# Replacements in an antibody Fv against an immunity protein

The target is the Immunity protein 63 domain-containing protein from Eubacteriales.

Target sequence: MNAKECMIEADKLLQKWSCYSIENRRYIEKIFNGSNRYDMMLNVDVMQKQAKIYVLERGVTIYEYRTERKEIVIYAVLRDIIGIISDTFIRDSYVDEKGYLHFTENVSNYRKKIADEAFSLMGEPYNEWNRQGIFYLGF

Starting heavy and light chains, each numbered sequentially: VH: QVQLVQSGAEVKKPGASVKVSCKAFGYDFEYLDIHWVRQAPGQGLEWVGWILLEDGETNYAQKFQGRVTMTRDTSISTAYMELSRLRSDDTAVYYCARKGSSGLFIDIWGQGTMVTVSS VL: DIQMTQSPSSVSASVGDRVTIACRASESSTFTFNWYQQRPGKAPQLLIYAGQLLASGVPSRFSGSGSGTDFTLTINSLQPEDFATYYCQQQNNDLYTFGGGTKLEIK

Structure prediction before any mutation:
């Protein structure tokens, strides 16, 4: 497995989902670039035999998972991108005069609805992993 | 608040080119897309394309491939649309509009620039 | 490119009426399907996004419904300010398409 293969496959899968566009593709490059290693961002370092999936907070690793499985790396990227896109929708629905977000549905139900649609287009194993609620660190 | 302010009306002859500017004011986001949408008199909205201000990447509607060029100057927060080989049916109001990181929809529109193509 | 079919092209109605506008896309996209209102001489304004969510400040008499390729805008109890042109719009990744528009005129 190498970083370029993982990025290309994640991009190919996400292209099936109409909400995915150029700014999201630019973000995937940053996930694998390593130059943006703080502020609760997903990072992926691909090494010769395995990948490290991790999140930093002020230079401290708060989540880390190592895997030899390309599909787990791809799933982590898919979840991160789909989460970012769904958060953008939630923030932009409307904000009342006191600064609170409002939707016709509650926020967590709306996020689930977006994720379920996106992952149904990604196919297996990602769709089933999403239905099971698997985070990349829970493998 | 982001505002988009466009250059003034243009009158051109067939075969000429026009370059419309769109200056953004207010808070700048790294991932701003500037879209161009035109509307011929009495007709509907037609998407022309977008430019990503971060790196200048563009995407054009098929109809405009080969005639439209979108550019930007990040030092002055300005996007440009140039349409070449003008025809009378290019007469329209040309809008710039923003799709920012705050949504998957076009949310802020410029005032429009009337481009008239006549002999 | 995406094909968008919007109907009717115009409708004549009275204040208080209920109006339904339909839009069909050639490609499925529930969460990138939007509706815009354009008053004469003005730039368009977002009305509904993600198929059904009201933009900030939009009255509850407006509603969006549908999924996949078939979407509907409904205006309940028309008000004088609602006489405008309405456009559906779809994003599919990096491609954007507007419907042909529906002009809502007072009867």
């Amino acid at each position: 497995m190498n970083a370029k293969e993982c990025m290309i496959e994640a991009d190919k899968l996400l292209q099936k989902w109409s909400c995915y566009s150029i700014e999201n593709r630019r973000y995937i490059e940053k996930i694998f670039n390593g130059s943006n290693r703080y502020d609760m961002m997903l990072n992926v370092d691909v090494m010769q035999k395995q990948a490290k999936i991790y999140v930093l907070e002020r230079g401290v690793t708060i989540y880390e998972y190592r895997t030899e499985r390309k599909e787990i790396v791809i799933y982590a990227v898919l979840r991160d991108i789909i989460g970012i896109i769904s958060d953008t929708f939630i923030r932009d629905s409307y904000v009342d005069e006191k600064g609170y977000l409002h939707f016709t549905e509650n926020v967590s139900n709306y996020r689930k609805k977006i994720a379920d649609e996106a992952f149904s287009l990604m196919g297996e194993p990602y769709n089933e992993w999403n239905r099971q609620g698997i985070f990349y660190l829970g493998f | 608040q982001v505002q988009l302010v466009q250059s003034g009306a243009e009158v051109k002859k067939p075969g000429a080119s026009v370059k419309v500017s769109c200056k953004a004011f207010g808070y700048d986001f790294e991932y701003l897309d500037i879209h161009w949408v035109r509307q011929a008199p009495g007709q509907g909205l037609e998407w022309v394309g977008w430019i990503l201000l971060e790196d200048g990447e563009t995407n054009y509607a098929q109809k405009f491939q080969g005639r439209v060029t979108m550019t930007r100057d990040t030092s002055i927060s300005t996007a440009y649309m140039e349409l070449s080989r003008l025809r009378s049916d290019d007469t329209a109001v040309y809008y710039c509009a923003r799709k920012g990181s705050s949504g998957l929809f076009i949310d802020i529109w410029g005032q429009g620039t009337m481009v008239t193509v006549s002999s | 490119d995406i094909q968008m079919t919007q109907s009717p092209s115009s409708v004549s109605a009275s204040v208080g009426d209920r109006v339904t506008i339909a839009c069909r896309a050639s490609e499925s996209s529930t969460f990138t399907f939007n509706w815009y209102q354009q008053r004469p001489g003005k730039a368009p304004q977002l009305l509904i996004y993600a198929g059904q969510l009201l933009a900030s400040g939009v009255p509850s008499r407006f509603s969006g419904s549908g999924s996949g390729t078939d979407f509907t805008l409904t205006i309940n109890s028309l008000q004088p300010e609602d006489f405008a042109t309405y456009y559906c719009q779809q994003q599919n990744n990096d491609l954007y398409t507007f419907g042909g528009g529906t002009k809502l005129e007072i009867k």

Every structure and binding outcome here is computed, and none is measured.

## Aspartate in place of heavy Glu57, asparagine in place of light Phe31

If you try these replacements, what outcome do you anticipate?

Prediction: A large decline.

In the starting parent, heavy Glu57 in CDR-H2 pairs with target Arg26, while light Phe31 in CDR-L1 nestles among target Phe89, Tyr110 and Ile114. The variant cannot be placed reliably. Shorter reach, lost aromatic packing or both may be responsible.

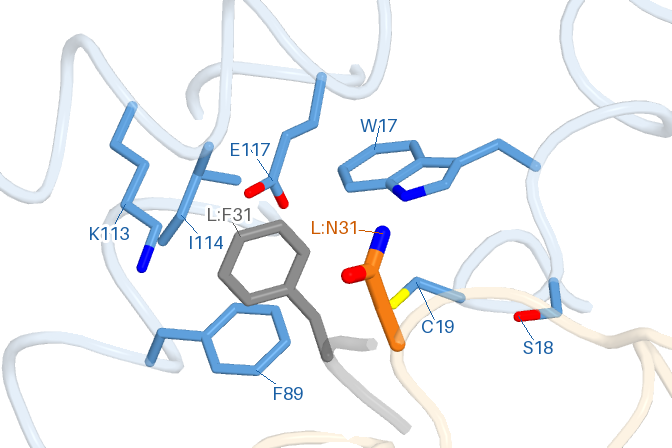
Asparagine (orange) in place of light Phe31 (gray), with target residues including Phe89 and Ile114 in blue. Only one of the repeated predictions is pictured each time, with dashes for its possible hydrogen bonds; the text counts only contacts that most of the models share.

## Serine in place of light Ala50

Does this CDR-L2 replacement weaken or strengthen the grip?

Prediction: Neither, it is essentially unchanged.

Both small side chains rest against target Phe89, and the added hydroxyl finds no evident partner. The parent keeps alanine.

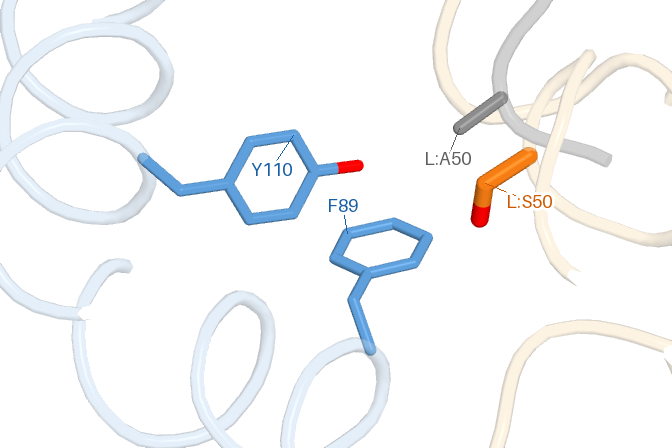
Serine in place of light Ala50, beside target Phe89 and Tyr110.

## Phenylalanine in place of light Thr32, serine in place of light Asn93

What consequence does this pair have for binding?

Prediction: Binding becomes much weaker.

Light Thr32 in CDR-L1 hydrogen-bonds to target Ser18, and light Asn93 in CDR-L3 to the backbone of target Gln15, Trp17 and Tyr20. The variant has no dependable pose, but phenylalanine may crowd this target loop, and serine may be too short to bridge it.

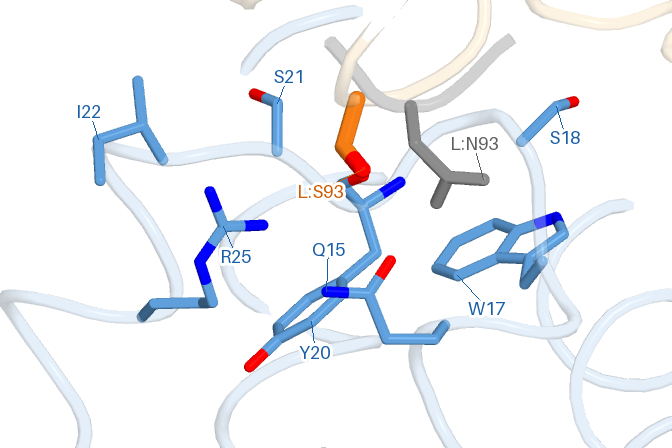
Serine in place of light Asn93, overlaid on the parent's pose near target Gln15, Trp17 and Tyr20.

## Glutamate in place of light Ser29, leucine in place of light Tyr49

Are these replacements likely to strengthen binding?

Prediction: No, they probably weaken it.

Light Ser29 in CDR-L1 hydrogen-bonds to target Ser18. Light Tyr49, in the framework, touches target Phe89 and bonds to the backbone of target Asp92 and Ser93. The variant's placement is uncertain, leaving the cause unresolved.

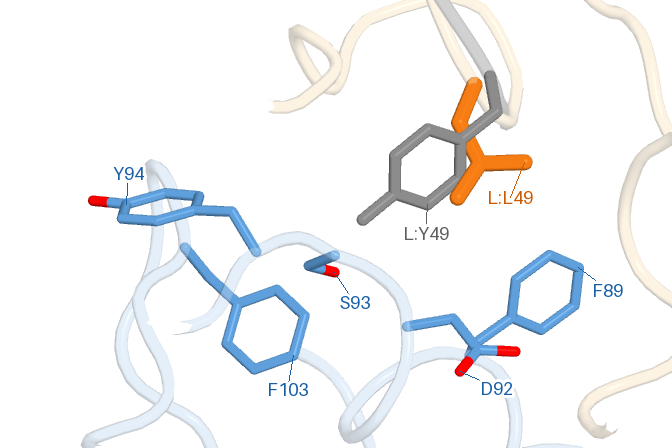
Leucine in place of light Tyr49, overlaid on the parent's pose near target Phe89, Asp92 and Ser93.

## Arginine in place of heavy Gly100, proline in place of heavy Ser102

Would this CDR-H3 pair be a step backward?

Prediction: No, a step forward.

The old residues hardly engage the target. Arginine now forms a salt bridge with target Asp92, despite the like charge of target Arg91 nearby, and the proline backbone hydrogen-bonds to that Arg91. Either may help, and both pass into the new parent.

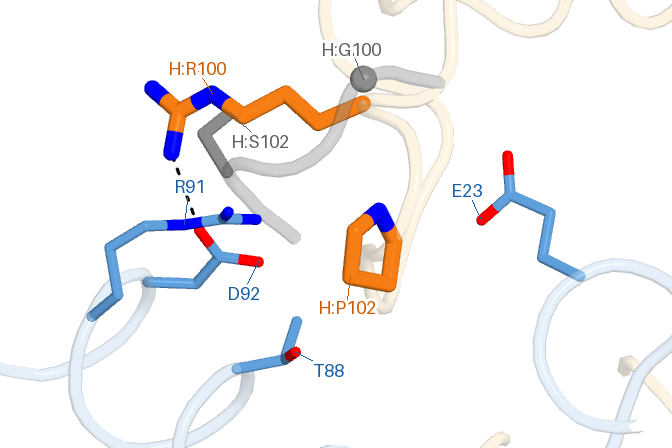
Arginine in place of heavy Gly100 and proline in place of heavy Ser102, near target Arg91 and Asp92, with the old binder overlaid on the new pose.

## Lysine in place of light Gln91

Does this CDR-L3 replacement give the target a stronger partner than the parent?

Prediction: Yes, a stronger partner.

Glutamine only grazes the target loop, whereas lysine hydrogen-bonds to the backbone of target Ser18 and Cys19. Its long, positively charged side chain probably suits the carbonyl oxygens there. Lysine is carried forward.

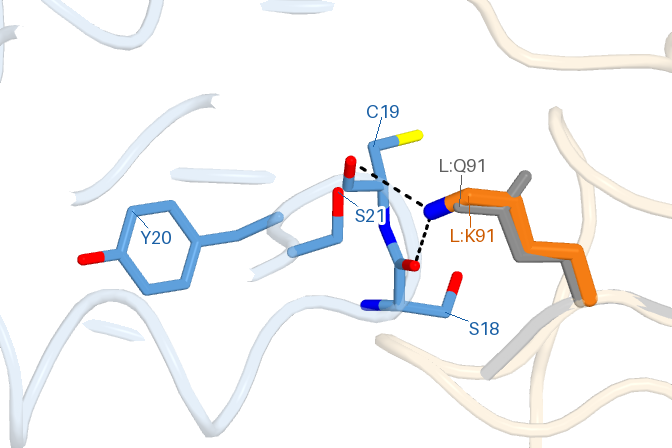
Lysine in place of light Gln91, beside target Ser18 and Cys19.

## Tyrosine in place of heavy Asp55, glutamate in place of heavy Gly103

What would you expect from trying these together?

Prediction: A decline.

In CDR-H2, tyrosine trades a salt bridge with target Arg26 for packing. In CDR-H3, glutamate reaches target Asn24, Ile85 and Thr88, but glycine's backbone bond to target Glu23 disappears. The new contacts apparently fail to repay the losses.

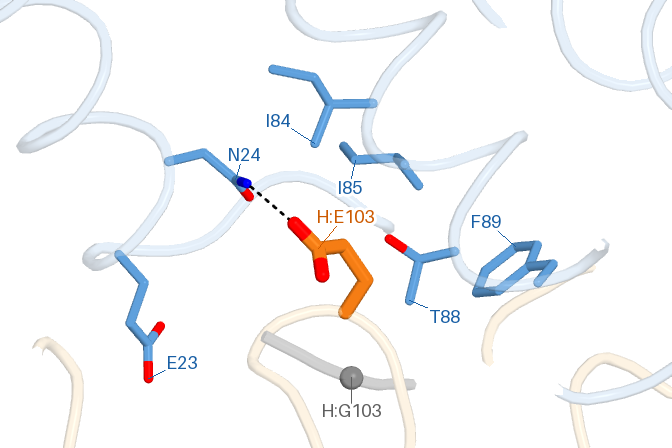
Glutamate in place of heavy Gly103, near target Asn24, Ile85 and Thr88.

## Serine in place of heavy Gly103, tyrosine in place of light Leu53

Do these replacements loosen or tighten the binder's hold?

Prediction: They loosen it.

Serine bonds to target Asp92, while the backbone bond to target Glu23 is again lost. In CDR-L2, tyrosine keeps leucine's contact with target Phe89 but not Tyr110, which light Phe31 also leaves. Either disturbance could matter.

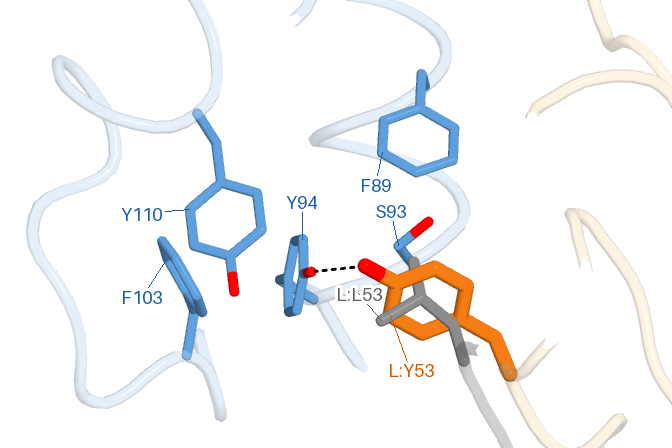
Tyrosine in place of light Leu53, near target Phe89 and Tyr110.

## Isoleucine in place of heavy Asp33, asparagine in place of heavy Pro102

What does this pair do to binding?

Prediction: Binding becomes stronger.

Isoleucine in CDR-H1 removes a negative charge beside target Glu23, plausibly easing repulsion. Where proline only leans on that Glu23, asparagine bonds to it through the backbone, hydrogen-bonds to target Asn24 and fits against target Ile84 and Thr88. The contributions cannot be separated, and both replacements join the parent.

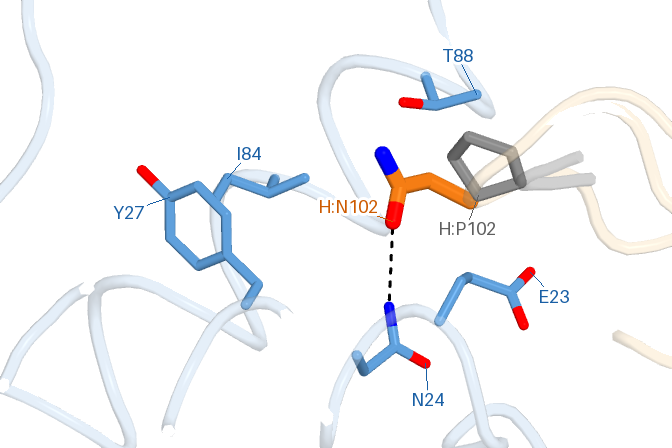
Asparagine in place of heavy Pro102, among target Glu23, Asn24, Ile84 and Thr88.

## Lysine in place of heavy Ile33, glutamine in place of light Asn93

Is this variant likely to bind more strongly?

Prediction: No, probably far more weakly.

Lysine gains a salt bridge to target Glu23, but heavy Lys99 loses its own, suggesting competition. Glutamine keeps the bond to target Gln15's backbone but drops those to target Trp17 and Tyr20, perhaps because its amide sits one carbon farther out.

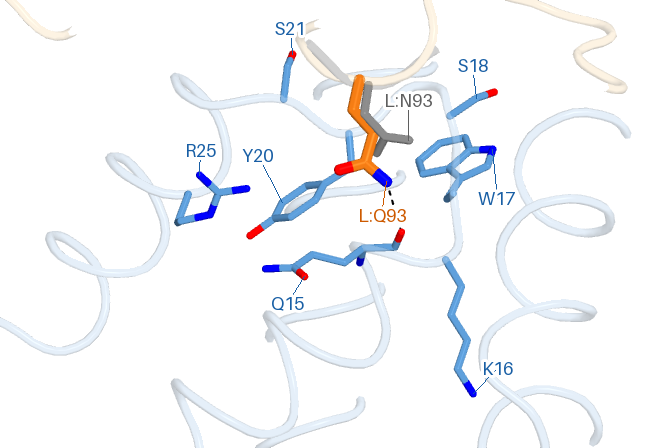
Glutamine in place of light Asn93, near target Gln15, Trp17 and Tyr20.

## Threonine in place of heavy Asn102, histidine in place of heavy Phe105

Would these CDR-H3 replacements set the binder back?

Prediction: Yes, binding worsens.

Threonine makes a backbone bond to target Thr88 but gives up asparagine's contacts with target Glu23, Asn24 and Ile84. Histidine scarcely reaches target Asp92, against which phenylalanine rests. Both losses may contribute.

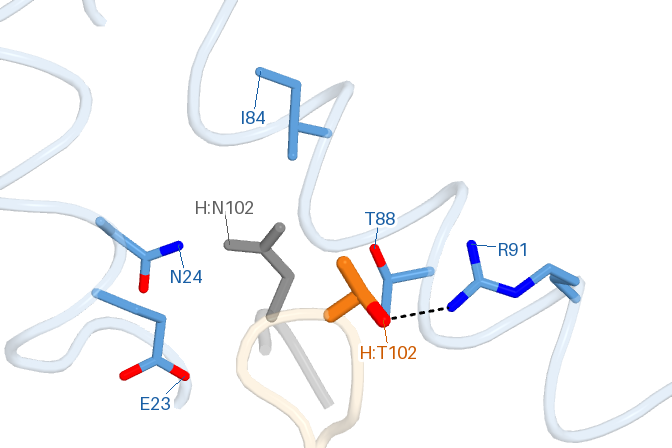
Threonine in place of heavy Asn102, near target Asn24, Ile84 and Thr88.

## Asparagine in place of heavy Ser101, glycine in place of light Tyr49

Does this pair make a stronger partner for the target?

Prediction: No, an equivalent one.

Glycine forfeits tyrosine's contacts with target Phe89 and Ser93. Meanwhile, asparagine in CDR-H3 packs more closely against target Glu23, and heavy Leu104 and Phe105 take up target Phe89, possibly compensating. The parent stays unchanged.

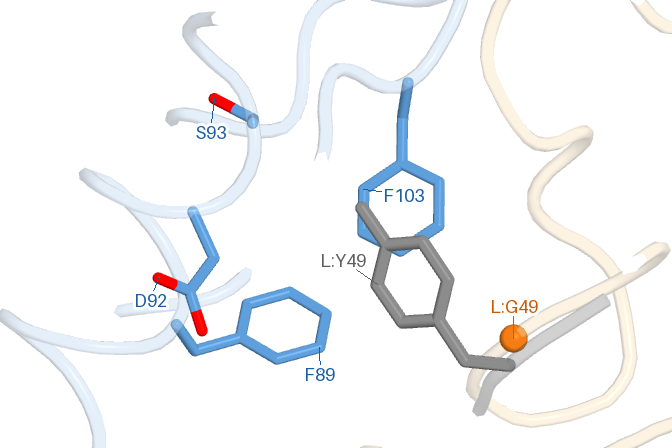
Glycine in place of light Tyr49, near target Phe89, Ser93 and Phe103.

## Aspartate in place of heavy Tyr31, tyrosine in place of light Phe31

If you make both replacements, how do you expect binding to respond?

Prediction: With a decline.

Aspartate in CDR-H1 loses the hydrogen bond to target Tyr38. On the light chain, tyrosine gains target Phe89 but leaves target Tyr110 and Lys113, so its hydroxyl may fit this largely nonpolar patch poorly.

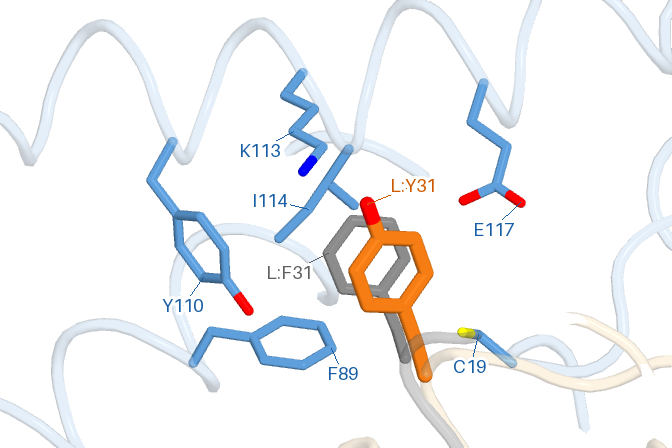
Tyrosine in place of light Phe31, near target Phe89, Tyr110 and Ile114.

## Histidine in place of heavy Gly103, isoleucine in place of light Thr32

Does this pair strengthen or weaken the grip?

Prediction: It weakens it.

Where glycine makes little contact, histidine meets target Thr88 and bonds to target Asp92, but heavy Arg100 loses its salt bridge there. Isoleucine touches target Ser18 without threonine's hydrogen bond. Added packing seems a poor exchange for these polar links.

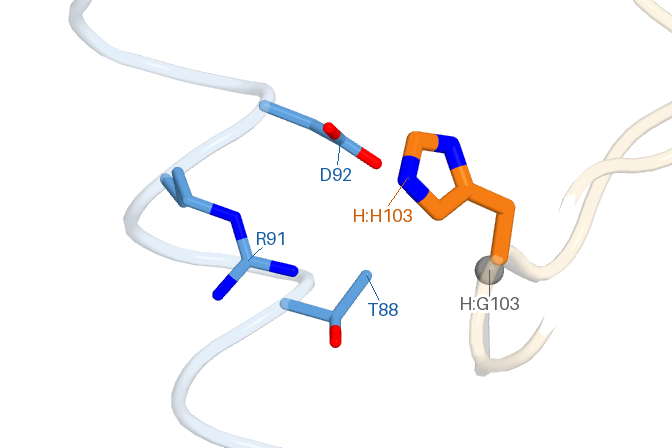
Histidine in place of heavy Gly103, beside target Thr88 and Asp92.

## Valine in place of heavy Leu104, glycine in place of heavy Phe105

What follows for binding from these CDR-H3 replacements?

Prediction: Binding becomes weaker.

Leucine lies against target Cys19 and Ile85, and phenylalanine against target Asp92. Valine merely brushes the surface and glycine makes no lasting contact, suggesting that this stretch needs bulk.

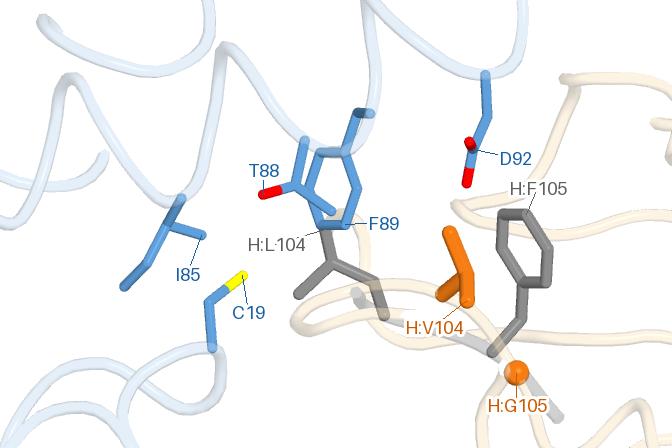
Valine in place of heavy Leu104 and glycine in place of heavy Phe105, near target Cys19, Ile85 and Asp92.

## Glutamate in place of heavy Tyr31

Is this CDR-H1 replacement likely to strengthen binding?

Prediction: No, it is probably neutral.

The hydrogen bond to target Tyr38 disappears with no steady substitute, so it seems dispensable. This points toward tyrosine in place of light Phe31 as the earlier liability, although that variant has aspartate here. The parent is retained.

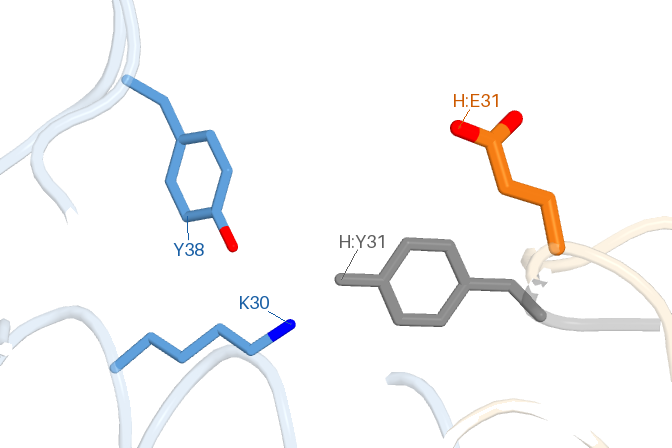
Glutamate in place of heavy Tyr31, near target Lys30 and Tyr38.

## What this target wants from a binder

The best design carries heavy Ile33, Arg100 and Asn102 with light Lys91. It is predicted to bind far better than the start, through a confidently modelled interface.

Its sequences: VH: QVQLVQSGAEVKKPGASVKVSCKAFGYDFEYLIIHWVRQAPGQGLEWVGWILLEDGETNYAQKFQGRVTMTRDTSISTAYMELSRLRSDDTAVYYCARKRSNGLFIDIWGQGTMVTVSS VL: DIQMTQSPSSVSASVGDRVTIACRASESSTFTFNWYQQRPGKAPQLLIYAGQLLASGVPSRFSGSGSGTDFTLTINSLQPEDFATYYCQQKNNDLYTFGGGTKLEIK

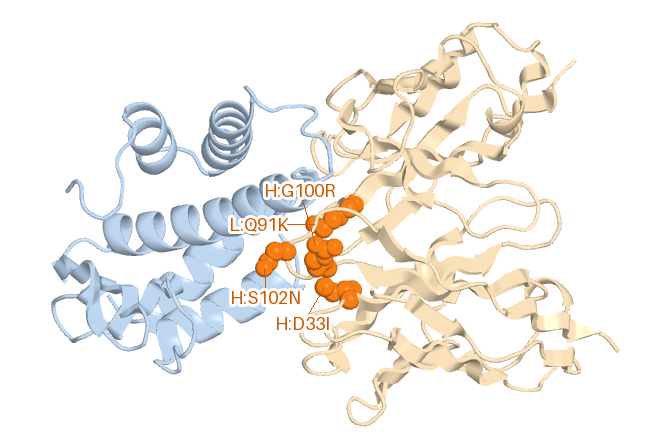
The final complex, with the target pale blue, the binder pale orange and side chains differing from the start as orange spheres.

The predictions favor matched charges: heavy Asp55 and Glu57 facing target Arg26, heavy Lys99 facing target Glu23, and heavy Arg100 facing target Asp92, with heavy position 33 uncharged. Along the target backbone from Gln15 to Tyr20, they favor hydrogen-bond donors of the right reach, namely light Lys91 and Asn93, with light Thr32 bonding to target Ser18. Against the target's helices, they favor an amide at heavy position 102 and nonpolar bulk at light Phe31 and heavy Leu104 and Phe105.

They disfavor adding a side chain at heavy Gly103, resizing light Asn93, or trading salt bridges for packing. Among the gains, only light Lys91 is tested alone, so most of these preferences are inferred from paired replacements.